# Side-chain requirements of a nanobody against a fungal fatty-acid binding protein domain

The target, a cytosolic fatty-acid binding protein domain-containing protein from Cordycipitaceae, has the sequence: MSGVGGDPASPNTQASNKRFSSNHFGNIPNAISKKMQDVIIGKYRLSKTENFDAFLAEIGLGYIKRKLAQSTSPEITISRDGDRWTMVTSSALSTSQVSFVLGEDFAEDRQDGVSVTSRVTADENRSNTWTQTQKPGDGKDVTIVREFGDKELKVTSTVNGVTAHRVYVRV

The starting binder is a nanobody (VHH) with the sequence: QVQLVESGGGLVQPGRSLRLSCAASGYFFFFKTTAWYRQAPGKQRELVASIFSSGVTNYADSVKGRFTISRDNGKNTVYLQMNSLKPEDTAVYYCNVNNGAYWGQGTQVTVSS

Here is the predicted structure of the unmutated complex.
């Protein structure tokens, strides 16, 4: 199996498609352009947050865990190897990662210990916007919308109608 | 340090069964989700079955009722029992853990007369 996982040390070893041969900078139907990859790939640090405590409470975190989660300023690092994306979230408390292909279901263990089936899709008309669904099978589905801009990443997370907003700045 | 080794693939006739195994070293299955994926020639890799850390299992619609994922904690091994195999099940099957971080090398399953 080449280009997807393999070695235990790195899921991103030997990207075969680091650079797309795109004819223009505009969106290409059903594909992420080179310019859109440059907007998405990178490192982001949390700058602003709204209503995150209520969101965490709704997904089931207790008071102590919610305060711990909110006490740090996490960084997100996004990279690509071929058609496989990796998001690494790092904070003073922990580091976690997920790796996926857009449009394909994947099994995910969340940092709160809940296992879900996830899928990340790119908006057909706005390839700089990702929507992730997390389905634990018990009815508390989570939707995470990530809007990538040149200087910031806007993250909107929703569970049972409780919505949080977080803004990361590119570093 | 983490190695996943898939085995049990092969060439079988339609309607027959195979049992795939994923054995781990440097990693313990019973605390994390383990998943089986497959990739047919010219297609994207797809999630086939998963067994959550809780023991709950999930299946792709195309294999429900035919495939069963299970875990043997004593042997640190995860299995995929594949019954009533069809030609469309032909693929390389991979086990994966840690949210896409660790993959085996894959085992080929070919269903053909």
């Amino acid at each position: 199996m080449s280009g997807v996982g393999g070695d235990p040390a790195s899921p991103n070893t030997q990207a075969s498609n680091k650079r797309f041969s795109s004819n223009h900078f505009g969106n290409i139907p059903n594909a992420i352009s080179k310019k859109m990859q440059d907007v998405i790939i990178g490192k982001y640090r949390l700058s602003k947050t709204e209503n995150f405590d209520a969101f965490l409470a709704e997904i089931g975190l207790g008071y102590i865990k919610r305060k711990l989660a909110q006490s740090t300023s996490p960084e997100i690092t996004i990279s690509r190897d071929g058609d496989r994306w990796t998001m690494v979230t790092s904070s003073a408390l922990s580091t976690s990662q997920v790796s996926f292909v857009l449009g394909e279901d994947f099994a995910e263990d969340r940092q709160d210990g809940v296992s879900v089936t996830s899928r990340v899709t790119a908006d057909e008309n706005r390839s700089n916007t990702w929507t992730q669904t997390q389905k634990p099978g018990d009815g508390k589905d989570v939707t995470i919308v990530r809007e990538f801009g040149d200087k910031e990443l806007k993250v909107t997370s929703t569970v049972n109608g409780v919505t949080a907003h977080r803004v990361y700045v590119r570093v | 340090q983490v190695q996943l080794v898939e085995s049990g693939g092969g060439l079988v006739q339609p309607g027959r069964s195979l049992r795939l195994s994923c054995a781990a070293s440097g990693y313990f299955f019973f605390f994390k989700t383990t998943a089986w994926y497959r990739q047919a020639p010219g297609k994207q890799r797809e999630l086939v079955a998963s067994i959550f850390s809780s023991g709950v299992t999930n299946y792709a619609d195309s294999v429900k009722g035919r495939f069963t994922i299970s875990r043997d904690n004593g042997k640190n091994t995860v299995y995929l029992q594949m019954n009533s195999l069809k030609p469309e099940d032909t693929a390389v099957y991979y086990c994966n853990v840690n949210n896409g971080a660790y993959w085996g090398q894959g085992t080929q399953v070919t269903v053909s007369s």

Residues are numbered sequentially along each chain, without an antibody numbering scheme. All structures and binding effects described here are computed, and none has been measured in the laboratory.

The site lies mostly on β-strands and comprises target Arg84, Gln97 to Val101, Glu104 to Asp109 and Ser115 to Thr117. At the start, binder Thr33 in CDR1 hydrogen-bonds to target Asp109 and Ser115, while Phe52 and Ser53 in CDR2 also meet target Ser115. In CDR3, Asn99 pairs its backbone with that of target Ser99. The binder's framework covers target Phe106 with Tyr37 and Leu47.

## The loops facing target Asp109

In round 1, Phe52Leu merits attention because it greatly impairs predicted binding. Binder Phe52 rests against target Ser115 and Val116, whereas the leucine variant cannot be placed on the target with confidence. A flat aromatic ring probably covers this strand better than a smaller, branched side chain. The starting design is retained.

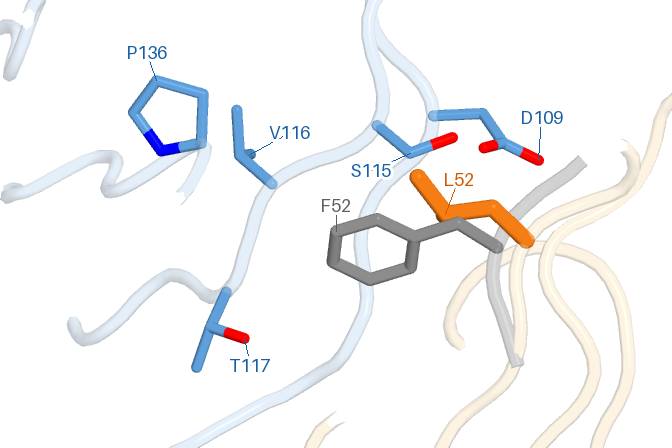
Phe52Leu is laid onto the earlier pose, with the old side chain gray, the new one orange and target Asp109, Ser115, Val116, Thr117 and Pro136 blue. Throughout, dashed lines are the polar contacts of just the one model drawn; the text counts only contacts that most of the models share.

Round 2 introduces Thr33Ala/Asn98Gly/Ala101Val, and the predicted affinity far exceeds that of the starting design. Binder Ala33 gives up threonine's side-chain hydrogen bonds but keeps the backbone bond to target Asp109 and settles against target Ala107 and Glu108. Binder Gly98 grazes target Gln97, where asparagine had no stable contact, and Val101 turns a marginal contact with that glutamine into packing.

The pose also shifts. Binder Tyr37 moves its hydrogen bond from the backbone of target Ala107 to that of Asp105 and replaces binder Gln44 against target Glu104, which gains a salt bridge from binder Arg45. Binder Asn99 loses its bond to the target Gln97 backbone. The nanobody may be better seated overall, but no single edit can be credited. All three are carried forward.

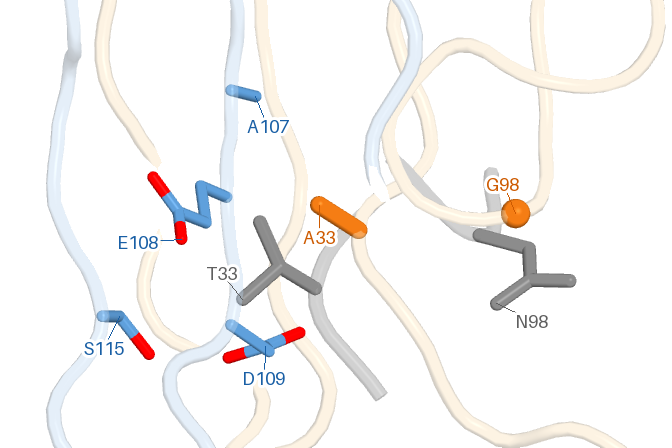
Thr33Ala and Asn98Gly are shown with target Ala107, Glu108, Asp109 and Ser115.

Lys32Gln, in round 3, is predicted to give a much worse binder. Binder Lys32 only brushes target Asp109, yet the glutamine variant has no reliable pose. So light a contact explains little, although lysine's positive charge may be attracted to this acidic patch from a distance. Lysine stays.

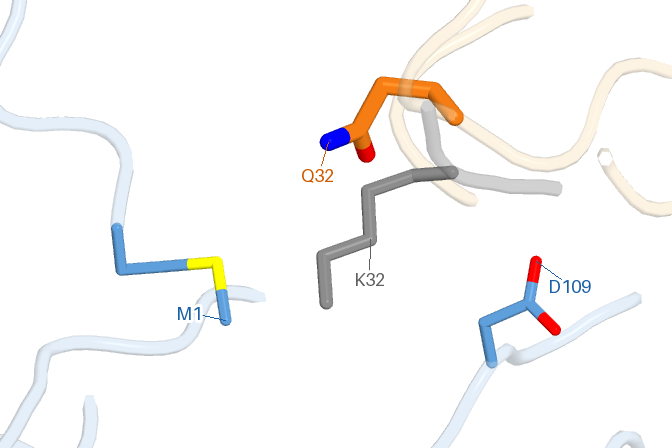
Lys32Gln is laid onto the earlier pose, with target Met1 and Asp109.

For the Ala33Asp variant of round 4, we expect binding to be far weaker than that of the best design so far. Binder Ala33 fits against target Ala107 and Glu108, and with aspartate no convincing complex forms. A carboxylate beside target Glu108 and Asp109 is likely to be repelled, and the edit is dropped.

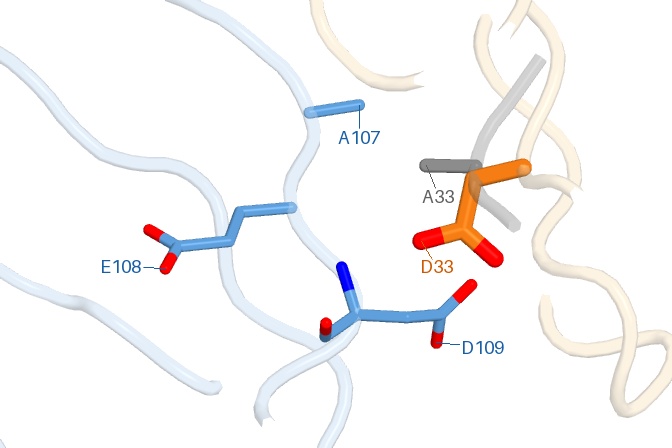
Ala33Asp is overlaid on the earlier pose beside target Ala107, Glu108 and Asp109.

In round 5, Asn99His is of interest because it sharply reduces predicted binding. Besides its backbone pairing, binder Asn99 lies against target Val98 and Glu108 and hydrogen-bonds to the target Asp109 backbone. Histidine leaves the placement uncertain, perhaps because its ring cannot fit where the compact amide does. Asparagine is kept.

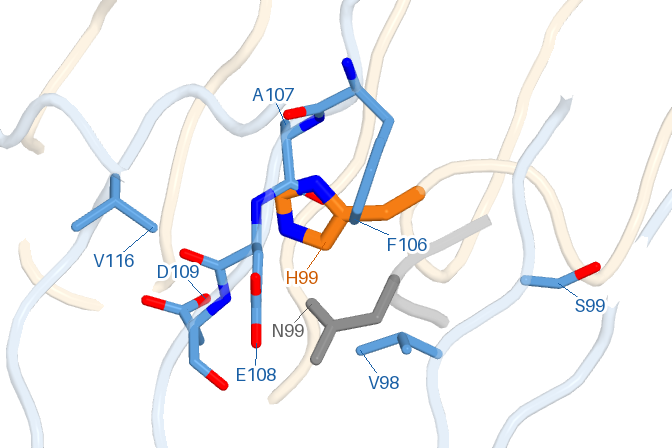
Asn99His is laid onto the earlier pose among target residues including Val98, Ser99, Glu108 and Asp109.

The computed affinity conferred by Ser53His, in round 6, falls far below that of the best design so far. In the current pose, binder Ser53 hydrogen-bonds to target Asp109 through both backbone and side chain, while the histidine variant finds no dependable pose. A small hydroxyl seems well suited to this close approach to a carboxylate, and serine remains.

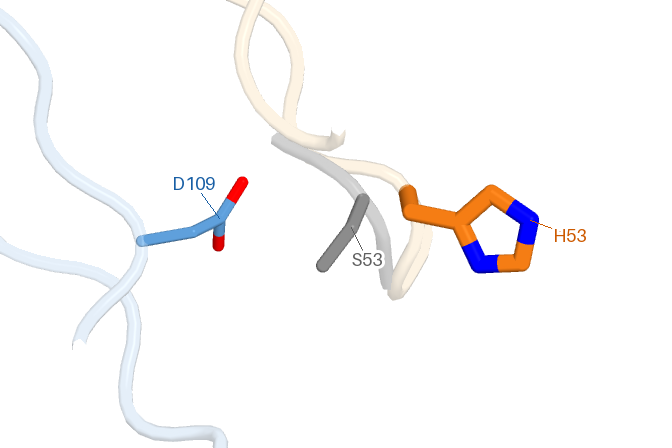
Ser53His is overlaid on the earlier pose beside target Asp109.

## CDR3 and the margins of the interface

Round 7 combines Lys32Ser/Ala35Thr/Val101Met, which is modelled as a much worse binder. Binder Ser32 skims target Asp109 as lysine did, and Thr35 adds a faint contact with target Ala107. Binder Met101 reaches beyond target Gln97 to Thr86 and Ser99, and in the shifted pose binder Asn99 regains its bond to the target Gln97 backbone. These added contacts do not explain the decline. The lost lysine charge may contribute, as in round 3, but the effects cannot be separated. None of the edits is kept.

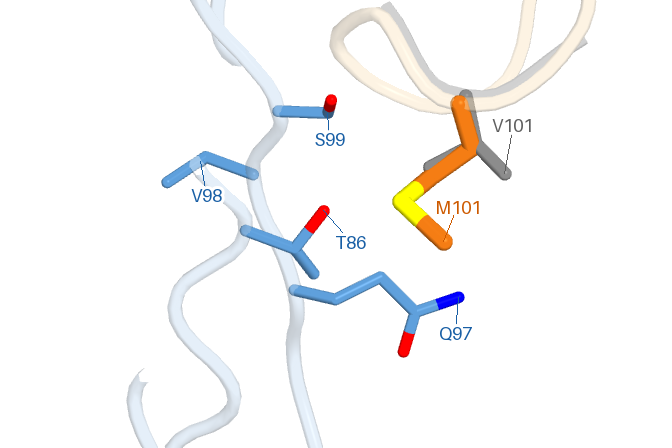
Val101Met is shown with target Thr86, Gln97, Val98 and Ser99, the old binder laid onto the new pose.

For Tyr102Phe, in round 8, we expect binding roughly on par with the best design so far. The pose moves, but neither ring holds a lasting contact with the target, so the hydroxyl appears to matter little. Tyrosine is retained.

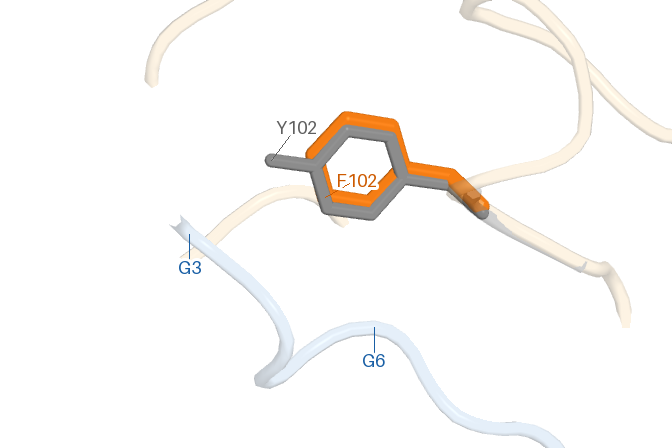
Tyr102Phe is shown with target Gly3 and Gly6, the old binder laid onto the new pose.

In round 9, Val56Asn deserves a look because it improves predicted binding. Valine at this CDR2 position has no stable target contact, whereas asparagine lightly touches target Ser115 in an adjusted pose. A polar amide may suit the neighbourhood of a serine, though so slight a contact hardly accounts for the gain. The edit is carried forward.

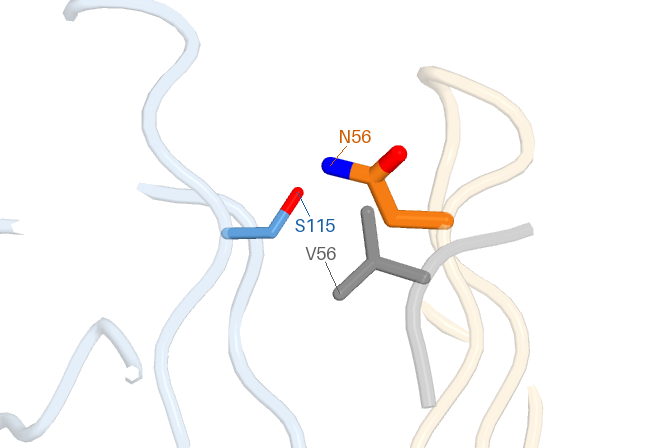
Val56Asn is shown with target Ser115.

## CDR1, CDR2 and their surroundings

Round 10 applies Lys32Gln/Ala33Leu/Ser53Gly, and the predicted affinity trails far behind that of the best design so far. All three original residues contact target Asp109, and the variant cannot be docked reliably. Leucine may crowd the space alanine fills, and glycine removes a bonding hydroxyl. However, Lys32Gln alone is already very damaging in round 3, so the cost of the others is unknown. The set is discarded.

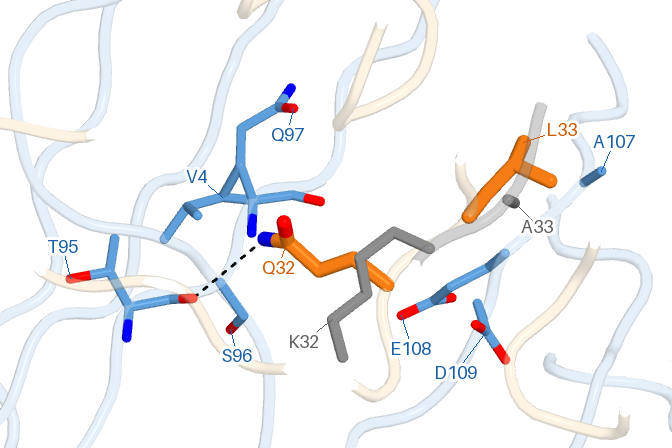
Ala33Leu and Lys32Gln are shown with target residues including Gln97, Ala107, Glu108 and Asp109.

Phe31Leu, in round 11, is predicted to be an essentially neutral change. Although the pose shifts, neither side chain at this CDR1 position engages the target steadily. The contrast with Phe52Leu suggests that a ring's value depends on having a surface to cover. Phenylalanine stays.

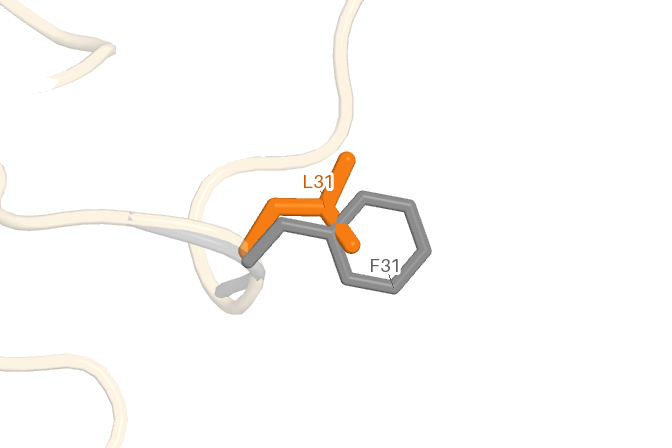
Phe31Leu is shown with the old binder laid onto the new pose and no target residue close enough to draw.

For the Ala35Tyr/Ser53Thr/Gly100Thr variant of round 12, we expect much weaker binding. Beforehand, binder Ala35 grazes target Ala107, binder Ser53 bonds to target Asp109, and the backbone of binder Gly100 bonds to target Arg84. Afterwards, no trustworthy pose emerges. Each edit adds bulk, so crowding is plausible, but it cannot be assigned to one position. None is adopted.

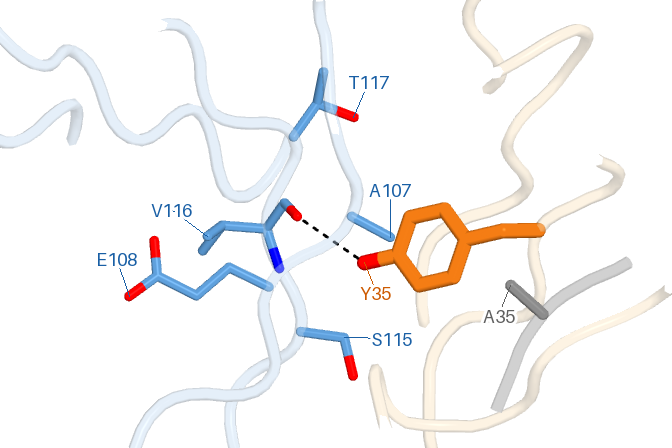
Ala35Tyr is shown with target Ala107, Glu108, Ser115, Val116 and Thr117.

In round 13, Ser50Gly is notable because it impairs modelled binding. The light contact between binder Ser50 and target Ala107 disappears and the pose moves. Glycine may also loosen the strand leading to binder Phe52. Serine is kept.

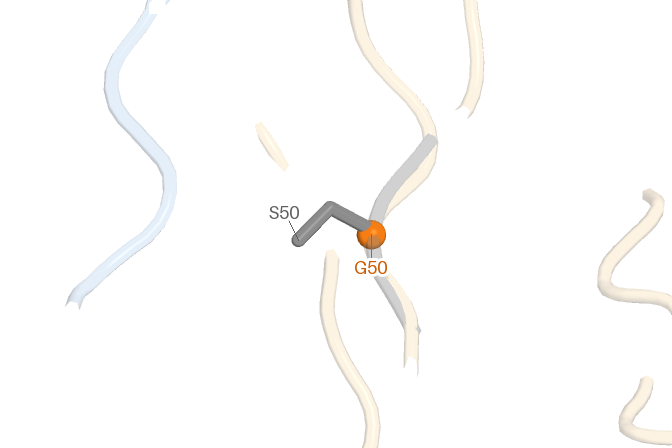
Ser50Gly is shown with the old binder laid onto the new pose and no target residue within drawing range.

## Loop contacts across the target strands

The predicted affinity conferred by Gly100Ser, in round 14, is far below that of the best design so far. The backbone hydrogen bond from this CDR3 position to target Arg84 is lost, and serine makes no stable contact in return. As the pose shifts, the salt bridge between binder Arg45 and target Glu104 also breaks. These uncompensated losses probably explain the result, and the edit is dropped.

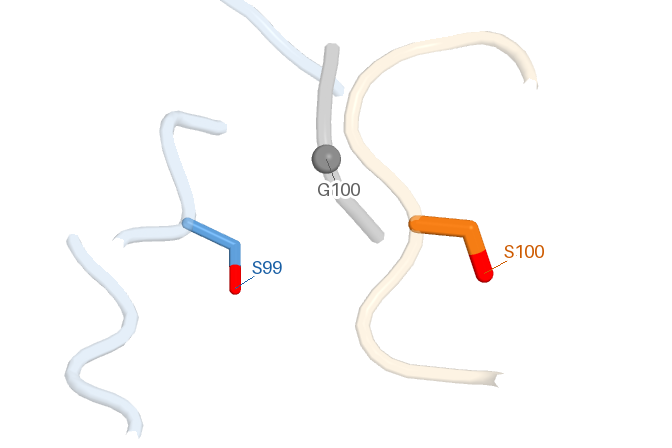
Gly100Ser is shown with target Ser99.

Phe52Trp, in round 15, is computed to give a much worse binder. Binder Phe52 by now nestles among target Ala107, Glu108, Asp109, Ser115 and Val116, and tryptophan yields no well-defined complex. Since the smaller leucine also fares badly, this surface seems to select for the size and shape of a phenyl ring. Phenylalanine remains.

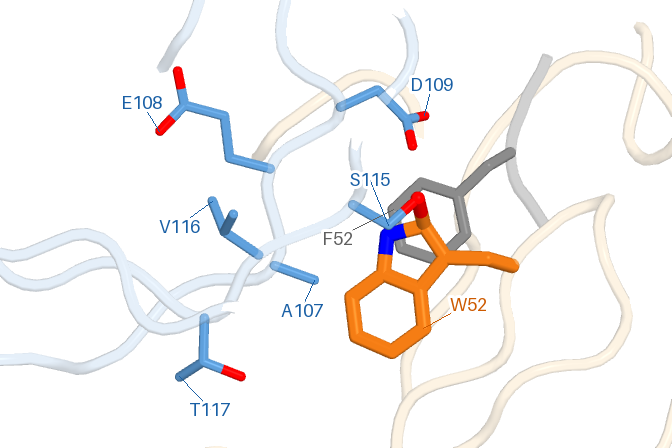
Phe52Trp is shown with target Ala107 to Asp109 and Ser115 to Thr117.

For the Gly100Asn variant of round 16, we expect binding to be stronger than that of the best design so far. In place of glycine's bond to target Arg84, asparagine hydrogen-bonds to the target Ser99 backbone and lies against target Ser99 and Phe106. The pose shifts, and binder Val101 gains contact with target Val98. The bond to Arg84 thus appears replaceable: the amide probably reaches partners that the shorter serine cannot. The edit is carried forward.

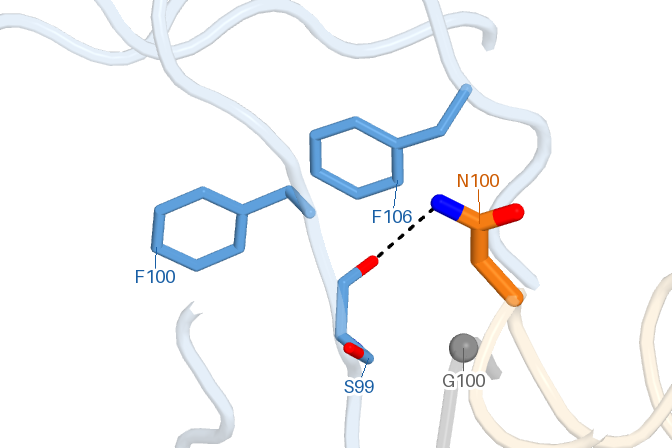
Gly100Asn is shown with target Ser99, Phe100 and Phe106.

In round 17, Lys32Gln is applied to the updated design and again severely impairs predicted binding. Lysine still only brushes target Asp109, and glutamine again leaves the pose unresolved. The repetition is consistent with a role for charge, although it does not prove one. Lysine is retained.

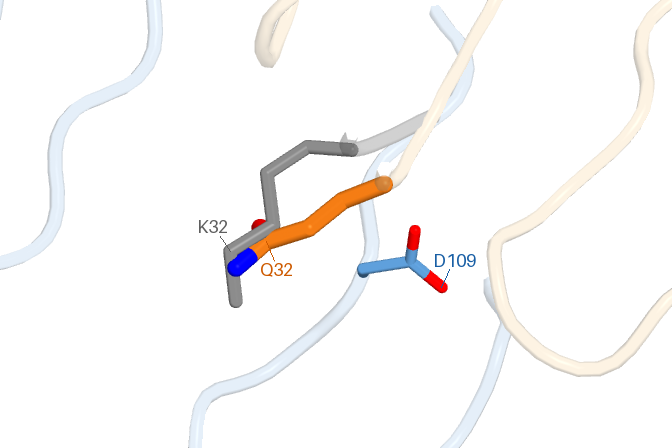
Lys32Gln is laid onto the earlier pose beside target Asp109.

## The interface as a whole

The best design overall comes from round 16 and carries Thr33Ala/Val56Asn/Asn98Gly/Gly100Asn/Ala101Val. Its interface is modelled with confidence, and its predicted binding is far better than that of the starting design.

Its sequence is: QVQLVESGGGLVQPGRSLRLSCAASGYFFFFKATAWYRQAPGKQRELVASIFSSGNTNYADSVKGRFTISRDNGKNTVYLQMNSLKPEDTAVYYCNVGNNVYWGQGTQVTVSS

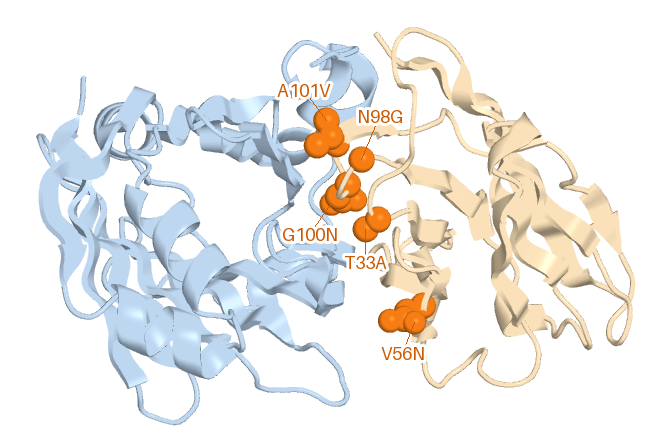
The final complex shows the target in pale blue, the binder in pale orange and the side chains that differ from the start as orange spheres.

Around target Asp109, the predictions favor a binder with a small, uncharged Ala33, a phenyl ring at 52 and a compact hydrogen-bond donor in Ser53. They also favor binder Lys32, Ser50 and Asn56, despite their faint contacts. Along target Gln97 to Ser99, they favor amides at binder positions 99 and 100 that bond to the target backbone, with Gly98 and Val101 supported only in combination with Ala33.

Unedited residues complete the modelled interface. Binder Tyr37, Arg45 and Leu47 supply an aromatic ring, a positive charge and an aliphatic surface to target Glu104 through Phe106. Binder Asn58 bonds to target Thr117, and binder Trp103 rests on target Arg84, which remains close to the like-charged binder Arg45.

The predictions argue against an acid at binder position 33, removal of the lysine at 32, histidine at 53 or 99, leucine or tryptophan at 52, glycine at 50 and serine at 100. Overall, they favor closely fitted side chains, hydrogen bonds to the target's backbone and positive charge near its acidic residues.